# Fitting a minibinder to ribosomal protein uS8

A surface that mixes exposed nonpolar groups with charged side chains poses a double problem: a binder must cover the former while leaving the latter with partners or access to water. Such a site lies on the small ribosomal subunit protein uS8 from Candidatus Roizmanbacteria, the target of this 92-residue minibinder.

Target sequence: MNNPFVDLIIRIKNGYGARKMKISVQYSRFNQDILQILKKNKYITDYKIEGIGAKKNISVTLAYNQNEPVVSGVKLASRSGRRIYSKAKDLEPVLGGLGMVVLSTPKGVITDKEARKMKVGGELLFKIW

Starting binder: EYSDEEILERAKHAMARSGPNTGISRERRLEIIEAAFARFFERKDEYEDLYEAAADLFVDIMKKINAAAEEREDGGDLTDEEMEELVEEVLQ

The predicted pose of the binder on its target:
């Protein structure tokens, strides 16, 4: 089994590729934090925590604009066997600023734009555009 | 504004959020962060922006931990001596 965050990103990529309206992912606080960032930045419409205890999951509603996926691409940066860390000053823009990088930092799970503003780095999780 | 204690706690939370690493225990990783930050705070007046310097230190610590974990073929944990050497290297 992949790291739960990696599985989340793969399911989002595949869900958009298959034109799904909703996907289901494993619950974790880390996954919830990631989904909140995606919702805030309108890469998903919403998410909802369902179930109890060990059967807990998250239902994610994918976002479409005029029948087209809002997300054009998703690429992992960190994986279970290799973690990538970067200082704020070393971050590179995605598509000249049209996409984003999501990071795990001492300030929480944040975007590259927020990381530059706050001057805080951390672990690069994935890029999305 | 963040106190020294708040800065340290935020660094610990960020380290813990990622889950397990191979080779180096969570307890040892926390000890490294605590030791490095304790020494960092002794010299905090040397920094124009304490939080930015602390955030850079956090990244430096995590990179060193990753490098140490990758070099360990048998996956054994760091010794006390190895931990002290790592902390000194990060703070050079």
């Amino acid at each position: 089994m992949n790291n739960p965050f990696v599985d989340l990103i793969i399911r989002i990529k595949n869900g958009y590729g298959a034109r799904k309206m909703k996907i289901s992912v494993q619950y974790s606080r880390f996954n919830q934090d990631i989904l909140q960032i995606l919702k805030k930045n309108k890469y998903i419409t919403d998410y909802k925590i369902e179930g109890i205890g060990a059967k807990k999951n998250i239902s994610v509603t994918l976002a479409y604009n005029q029948n087209e996926p809002v997300v054009s691409g998703v690429k992992l940066a960190s994986r279970s066997g290799r973690r990538i860390y970067s200082k704020a000053k070393d971050l590179e823009p995605v598509l000249g600023g049209l996409g984003m990088v999501v990071l795990s930092t001492p300030k929480g799970v944040i975007t590259d734009k927020e990381a530059r503003k706050m001057k805080v780095g951390g672990e690069l999780l994935f890029k999305i555009w | 504004e963040y106190s020294d204690e708040e800065i340290l706690e935020r660094a610990k939370h960020a380290m813990a959020r990622s889950g397990p690493n191979t080779g180096i225990s969570r307890e040892r990783r926390l000890e490294i962060i605590e030791a490095a930050f304790a020494r960092f705070f002794e010299r905090k007046d040397e920094y124009e922006d304490l939080y930015e310097a602390a955030a850079d230190l956090f990244v430096d610590i995590m990179k060193k931990i990753n490098a140490a974990a990758e070099e360990r073929e048998d996956g054994g944990d760091l010794t006390d001596e190895e931990m002290e050497e790592l902390v000194e290297e990060v703070l050079q």

The binder's first helix lies against target P106, the following loop passes target R83, and the third helix runs over target Y85, K87 and V120. All structures and binding outcomes here are computed predictions, not measurements. Each variant makes a few swaps in the baseline, the best binder so far.

## The contacts around target P106

The first variant combines R10M and G19A. Binder R10 rests on target P106, while G19, in the binder's loop, grazes target R83. Predicted binding is sharply reduced, and the start remains the baseline. The model finds no reliable complex, so contacts cannot show which swap is responsible.

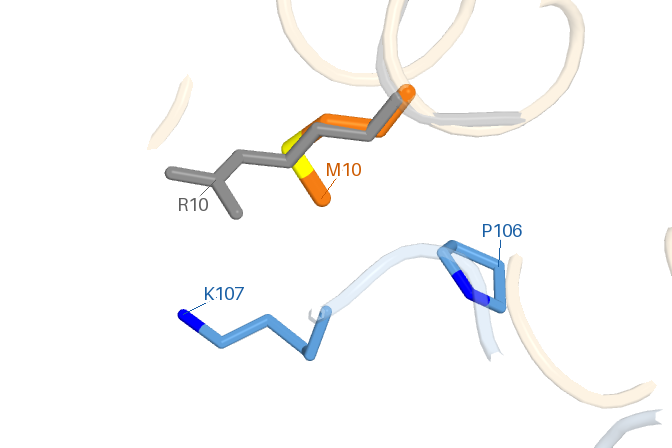
R10M beside target P106 and K107, with the old side chain in gray, the new in orange and target residues in blue. Only one of the repeated predictions is pictured each time, with dashes for its possible hydrogen bonds; some don't hold up in repeat predictions, and the text doesn't count them.

F58Y adds a hydroxyl to a ring that lies against target P106, and A68K changes a third-helix position with no lasting target contact. This pair is predicted to strengthen binding and is carried forward. Binder Y58 still covers the proline, a favorable partner for aromatic rings, while K68 stays clear of the target. The contacts do not explain the gain.

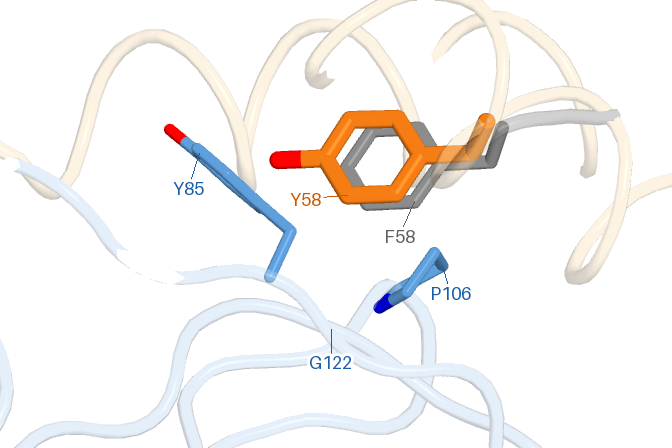
F58Y with target Y85, P106 and G122.

## The binder loop and its flanking helices

R10M, at the contact with target P106, now comes with N21Y and R43H. Binder N21 only brushes target S80, and binder R43 has no stable partner on the target. The variant is predicted to bind more tightly and becomes the baseline. Its M10 lies against target P106 and K107, and its Y21 leans on target R83 while hydrogen bonding to target Y85. These gains plausibly outweigh binder Y51's lost contacts with target K107 and V120. Since methionine is acceptable here, G19A is the likelier cause of the first variant's loss.

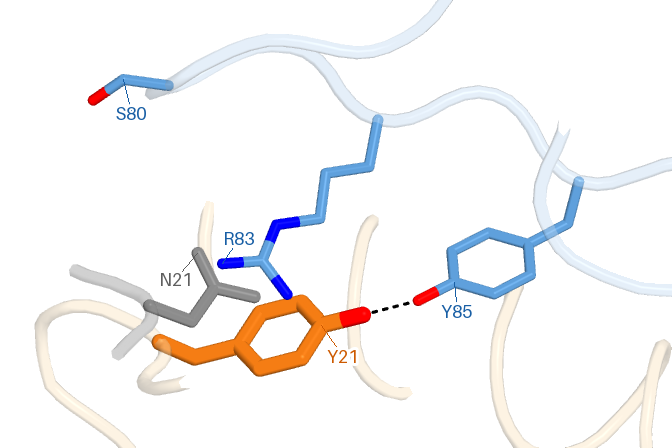
N21Y with target S80, R83 and Y85.

G19A is next paired with N66D. Binder G19 skims target R83, whereas binder N66 presses against that arginine and hydrogen bonds to its backbone. The swaps are predicted to weaken binding greatly and are dropped. Binder A19 gains a backbone hydrogen bond to target R83, but binder D66 hardly reaches target R83 or Y85. Both variants containing G19A fare badly, suggesting that the loop needs glycine's conformational freedom, although the lost asparagine contacts may contribute.

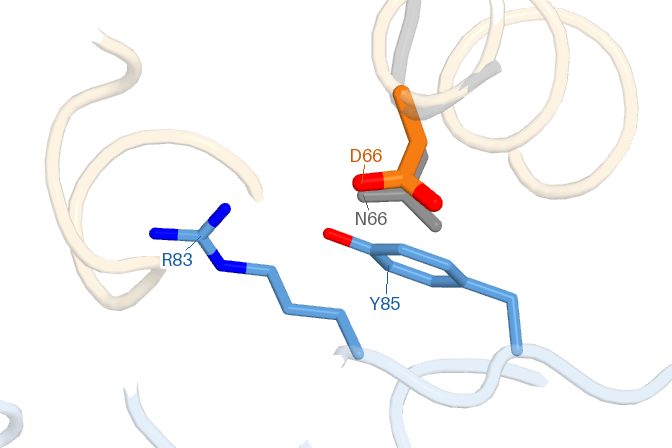
N66D with target R83 and Y85.

M10V, V59L and M62I reshape nonpolar side chains. Binder M10 covers target P106 and K107, V59 nestles among target Y85, S86, K87 and G121, and M62 meets target Y85. By the model, this variant is far less likely to bind. The binder adopts another pose, with its V10 against target L95, L98 and W129 and its L59 and I62 disengaged. The original fit seems to depend on shape as well as hydrophobicity.

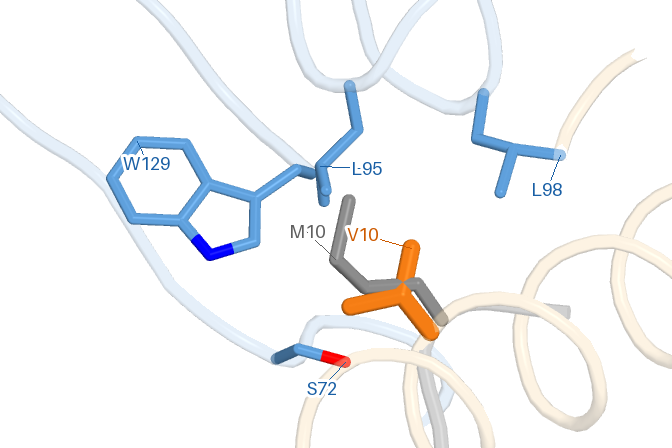
M10V in a superposition of the binders, with target S72, L95, L98 and W129.

Y21E replaces the ring that contacts target R83 and Y85, and D60N neutralizes the binder's salt-bridge partner for target K87. Predicted binding falls steeply, and no credible complex emerges. Losing an aromatic contact and a charge pair together could account for this, but their shares cannot be separated.

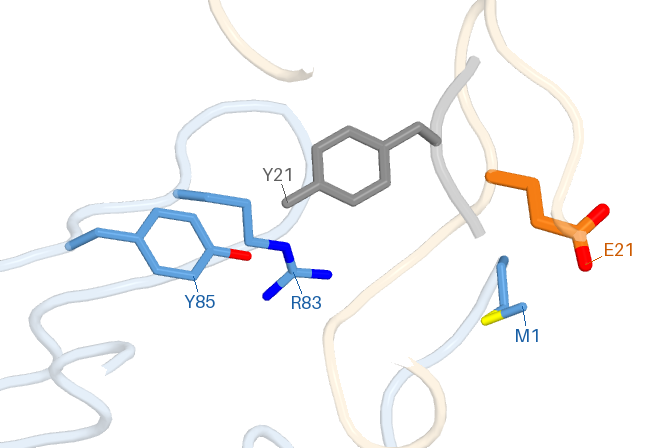
Y21E with target M1, R83 and Y85.

## The first helix and target S104 to V109

In A14T, M62I and E70D, the original binder residues touch target P106, Y85 and, faintly, G81, respectively. The variant is predicted to bind much more weakly and cannot be placed with confidence. Threonine and isoleucine both branch next to the backbone, which may strain a helix or crowd a close contact.

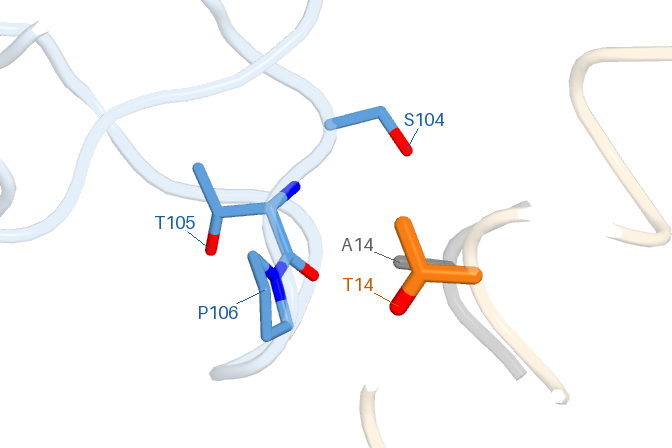
A14T in a superposition of the binders, with target S104, T105 and P106.

R17N shortens a side chain that lies along target F30, G108 and V109 and hydrogen bonds to target S104 and the T105 backbone. It comes with N66D, at the contact with target R83. Predicted binding is greatly reduced. Binder N17 retains only the contact with target F30, while binder D66 hydrogen bonds to target Y85 and binder Y21 ceases to. Asparagine is probably too short to replace arginine's long stem and distant hydrogen-bond donors.

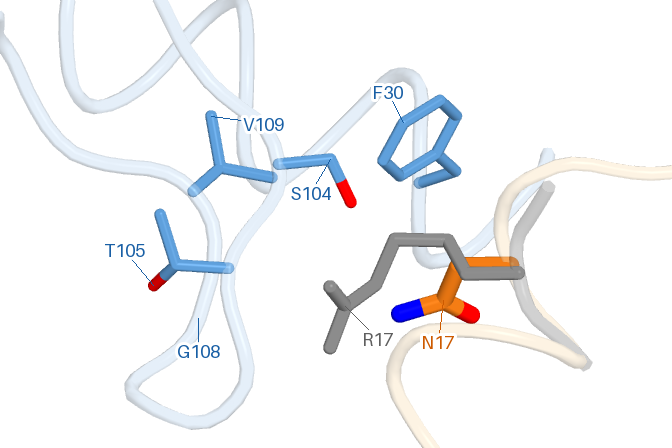
R17N with target F30, S104, T105, G108 and V109.

M10F and A14V enlarge binder residues that sit on target P106. The accompanying S18Q replaces a serine that hydrogen bonds to target E123 and, through its backbone, to target R83. Binding becomes far less likely by the model, which yields no dependable arrangement. Crowding is a reasonable guess, since every swap adds bulk.

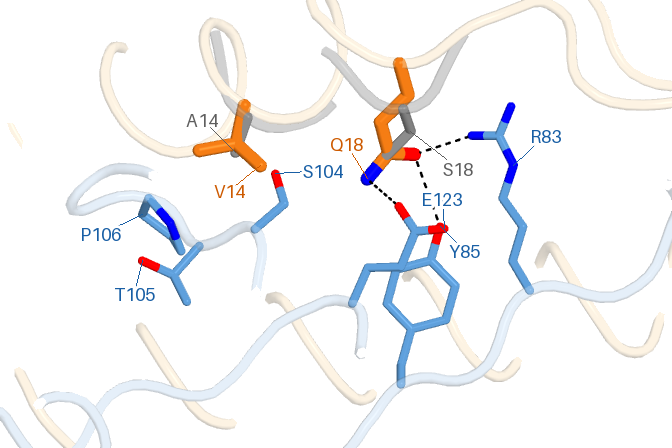
S18Q and A14V with target R83, Y85, S104, T105, P106 and E123.

## The third helix and the target lysines

E52R and K63E reverse charges on the third helix, where binder E52 lies against target K119 and binder K63 against target Y85. Together they are predicted to weaken binding severely. Binder R52 puts a positive charge close to target K119, and E63 scarcely meets target Y85. Binder V59 also loses target Y85, and binder R17 loses target V109. Repulsion and looser packing probably outweigh a new hydrogen bond from binder Y2 to target K107.

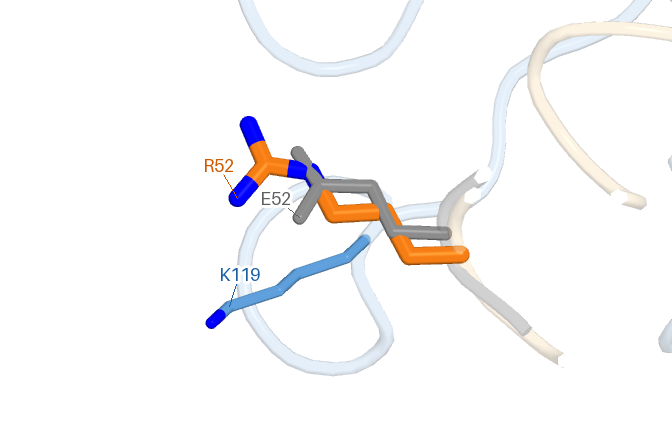
E52R with target K119.

D56E lengthens an acid that rests on target K87, while R17T replaces the arginine spanning target F30, S104, T105, G108 and V109. Much weaker binding is predicted, with no trustworthy structure to inspect. The result echoes the R17N variant and again suggests that arginine's reach matters, though D56E may share the responsibility.

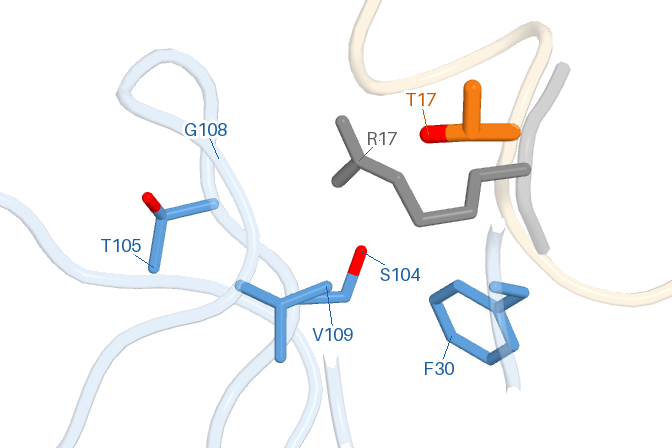
R17T with target F30, S104, T105, G108 and V109.

## The loop and third helix near target G121 to E123

S18E and Y21V alter the loop's contacts with target R83, Y85 and E123, and V59R replaces the valine seated between target Y85 and G121. This variant is predicted to bind far more weakly. It settles in a different pose, where its E18 and V21 have no lasting partners and its R59 hydrogen bonds to the backbone of target G96. Arginine may be too large for the valine's seat, and glutamate may be unwelcome beside target E123.

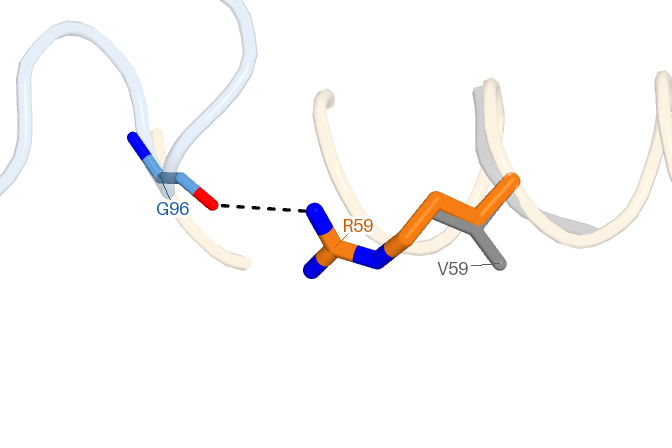
V59R in a superposition of the binders, with target G96.

G19S and E70D change binder residues that lightly touch target R83 and G81, respectively, and Y21F removes the hydroxyl from a tyrosine hydrogen bonded to target Y85. Predicted binding is reduced, so the baseline stands. Binder F21 still lies against target R83 and Y85, and binder S19 hydrogen bonds to target N3. However, binder S18 loses its bonds to target R83 and E123, as might be expected if replacing glycine rearranges the loop.

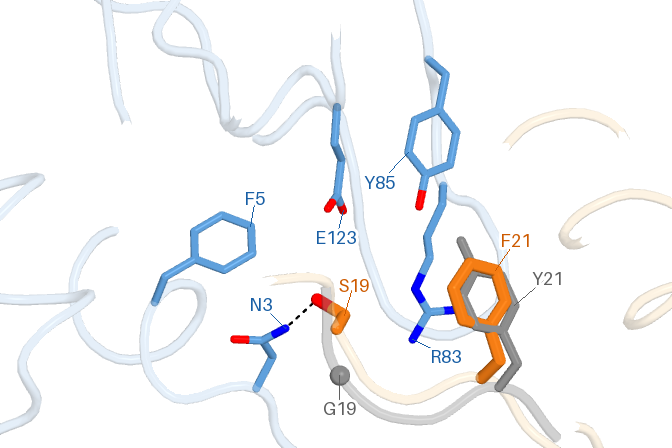
Y21F and G19S with target N3, F5, R83, Y85 and E123.

S18A removes the hydroxyl from the serine bonded to target E123, and A55S adds one to the alanine touching target V120. Predicted binding is essentially unchanged, and neither swap is kept. Binder A18 preserves the backbone bond to target R83, while binder S55 stays on target V120 and hydrogen bonds to the target G121 backbone. Either the lost and gained bonds offset each other, or neither is worth much.

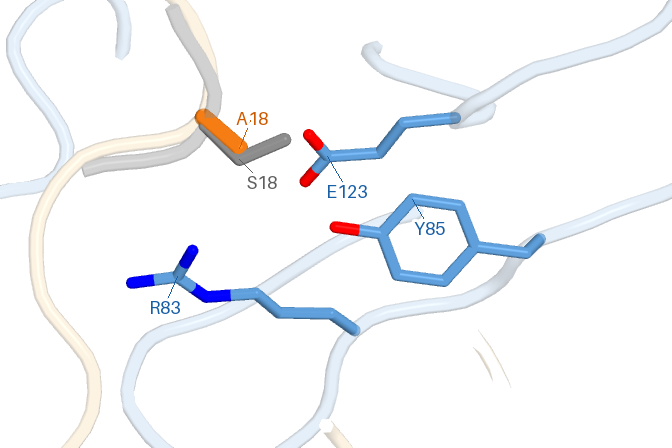
S18A with target R83, Y85 and E123.

S18Y puts a ring in place of the serine bonded to target R83 and E123, and V59L extends the valine among target Y85, S86, K87 and G121. A large loss of binding is predicted, and the complex is too uncertain to interpret. Alongside the tolerated S18A, this suggests limited room at one or both positions.

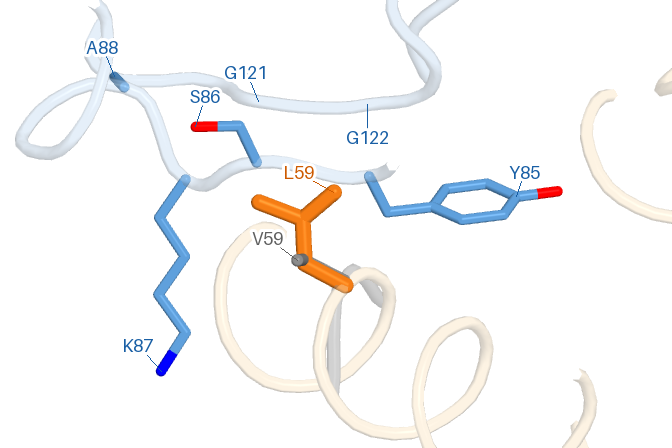
V59L in a superposition of the binders, with target Y85, S86, K87, A88, G121 and G122.

## The third helix at target Y85

N66D, at the residue bonded to the backbone of target R83, is now combined with F37Y and D77E, neither at a steady target contact. Predicted binding is improved, and all three swaps enter the baseline. Binder D66 lies against target Y85 and hydrogen bonds to it, and binder P20 gains contact with target M1. Binder Y21 gives up its bond to target Y85, and binder S18 its bond to target R83.

Binder Y37 and E77 remain off the interface, so the aspartate is a plausible but unproven source of the gain. Its acceptance here points to G19A and R17N as the main liabilities in its earlier pairings.

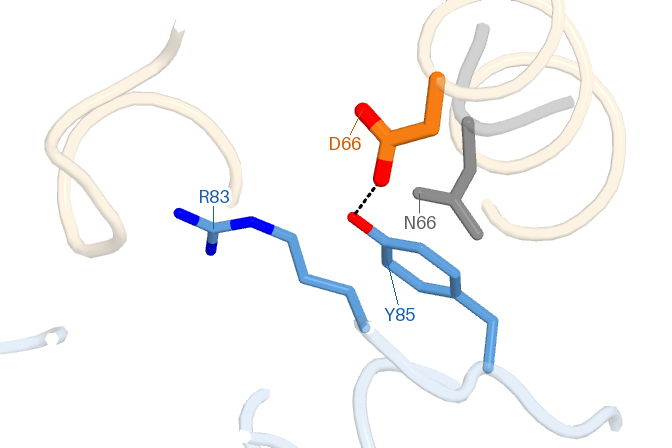
N66D with target R83 and Y85.

Y2E replaces a residue that just reaches target K107, D60T changes the salt-bridge partner of target K87, and D66A trims the residue bonded to target Y85. The combination is predicted to weaken binding markedly and is set aside. Binder E2 forms a salt bridge with target K107, but binder T60 and A66 make only glancing contacts. Although binder S18 and Y21 now hydrogen bond to target Y85, the new interactions apparently cannot replace those of the aspartates.

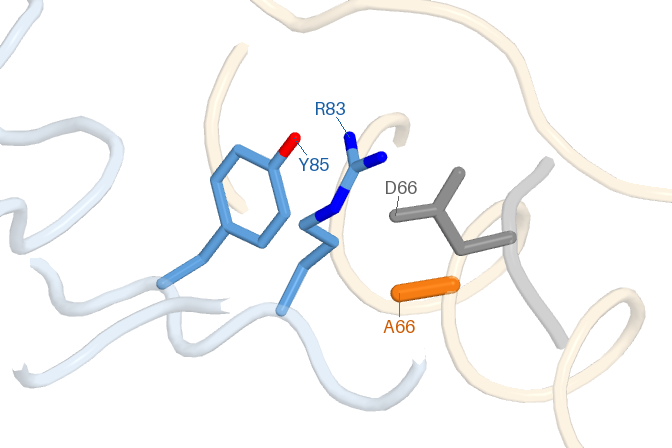
D66A with target R83 and Y85.

## The interface as a whole

The best design carries R10M, N21Y, F37Y, R43H, F58Y, N66D, A68K and D77E, and is predicted to bind far more tightly than the start.

Final binder: EYSDEEILEMAKHAMARSGPYTGISRERRLEIIEAAYARFFEHKDEYEDLYEAAADLYVDIMKKIDAKAEEREDGGELTDEEMEELVEEVLQ

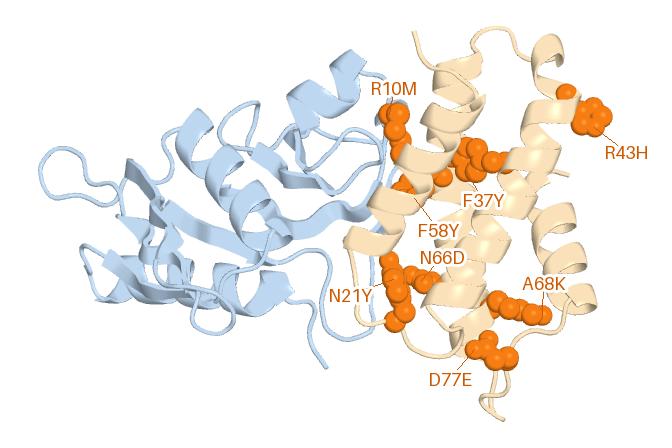
The final complex, with the target in pale blue, the binder in pale orange and side chains that differ from the start as orange spheres.

Because the swaps come in groups, preferences at single positions are inferences. Around target P106, the predictions favor a close-fitting cover of binder M10, a small A14 and an aromatic Y58. Beside it, they favor binder R17, long enough to lie along target F30 and V109 while bonding to target S104 and T105. In the binder's loop, they favor a small residue at 18, glycine at 19 and tyrosine at 21 against target R83.

On the third helix, the favored pattern is a compact valine at 59, methionine and lysine at 62 and 63 against target Y85, and aspartates at 60 and 66 to partner target K87 and Y85. The predictions argue against shortening binder R17, replacing its G19, adding bulk at its positions 14, 18 or 59, or placing positive charge beside target K119. Above all, they favor side chains sized to the surfaces around target P106 and Y85, since extra polar contacts elsewhere do not appear to compensate for a poorer fit there.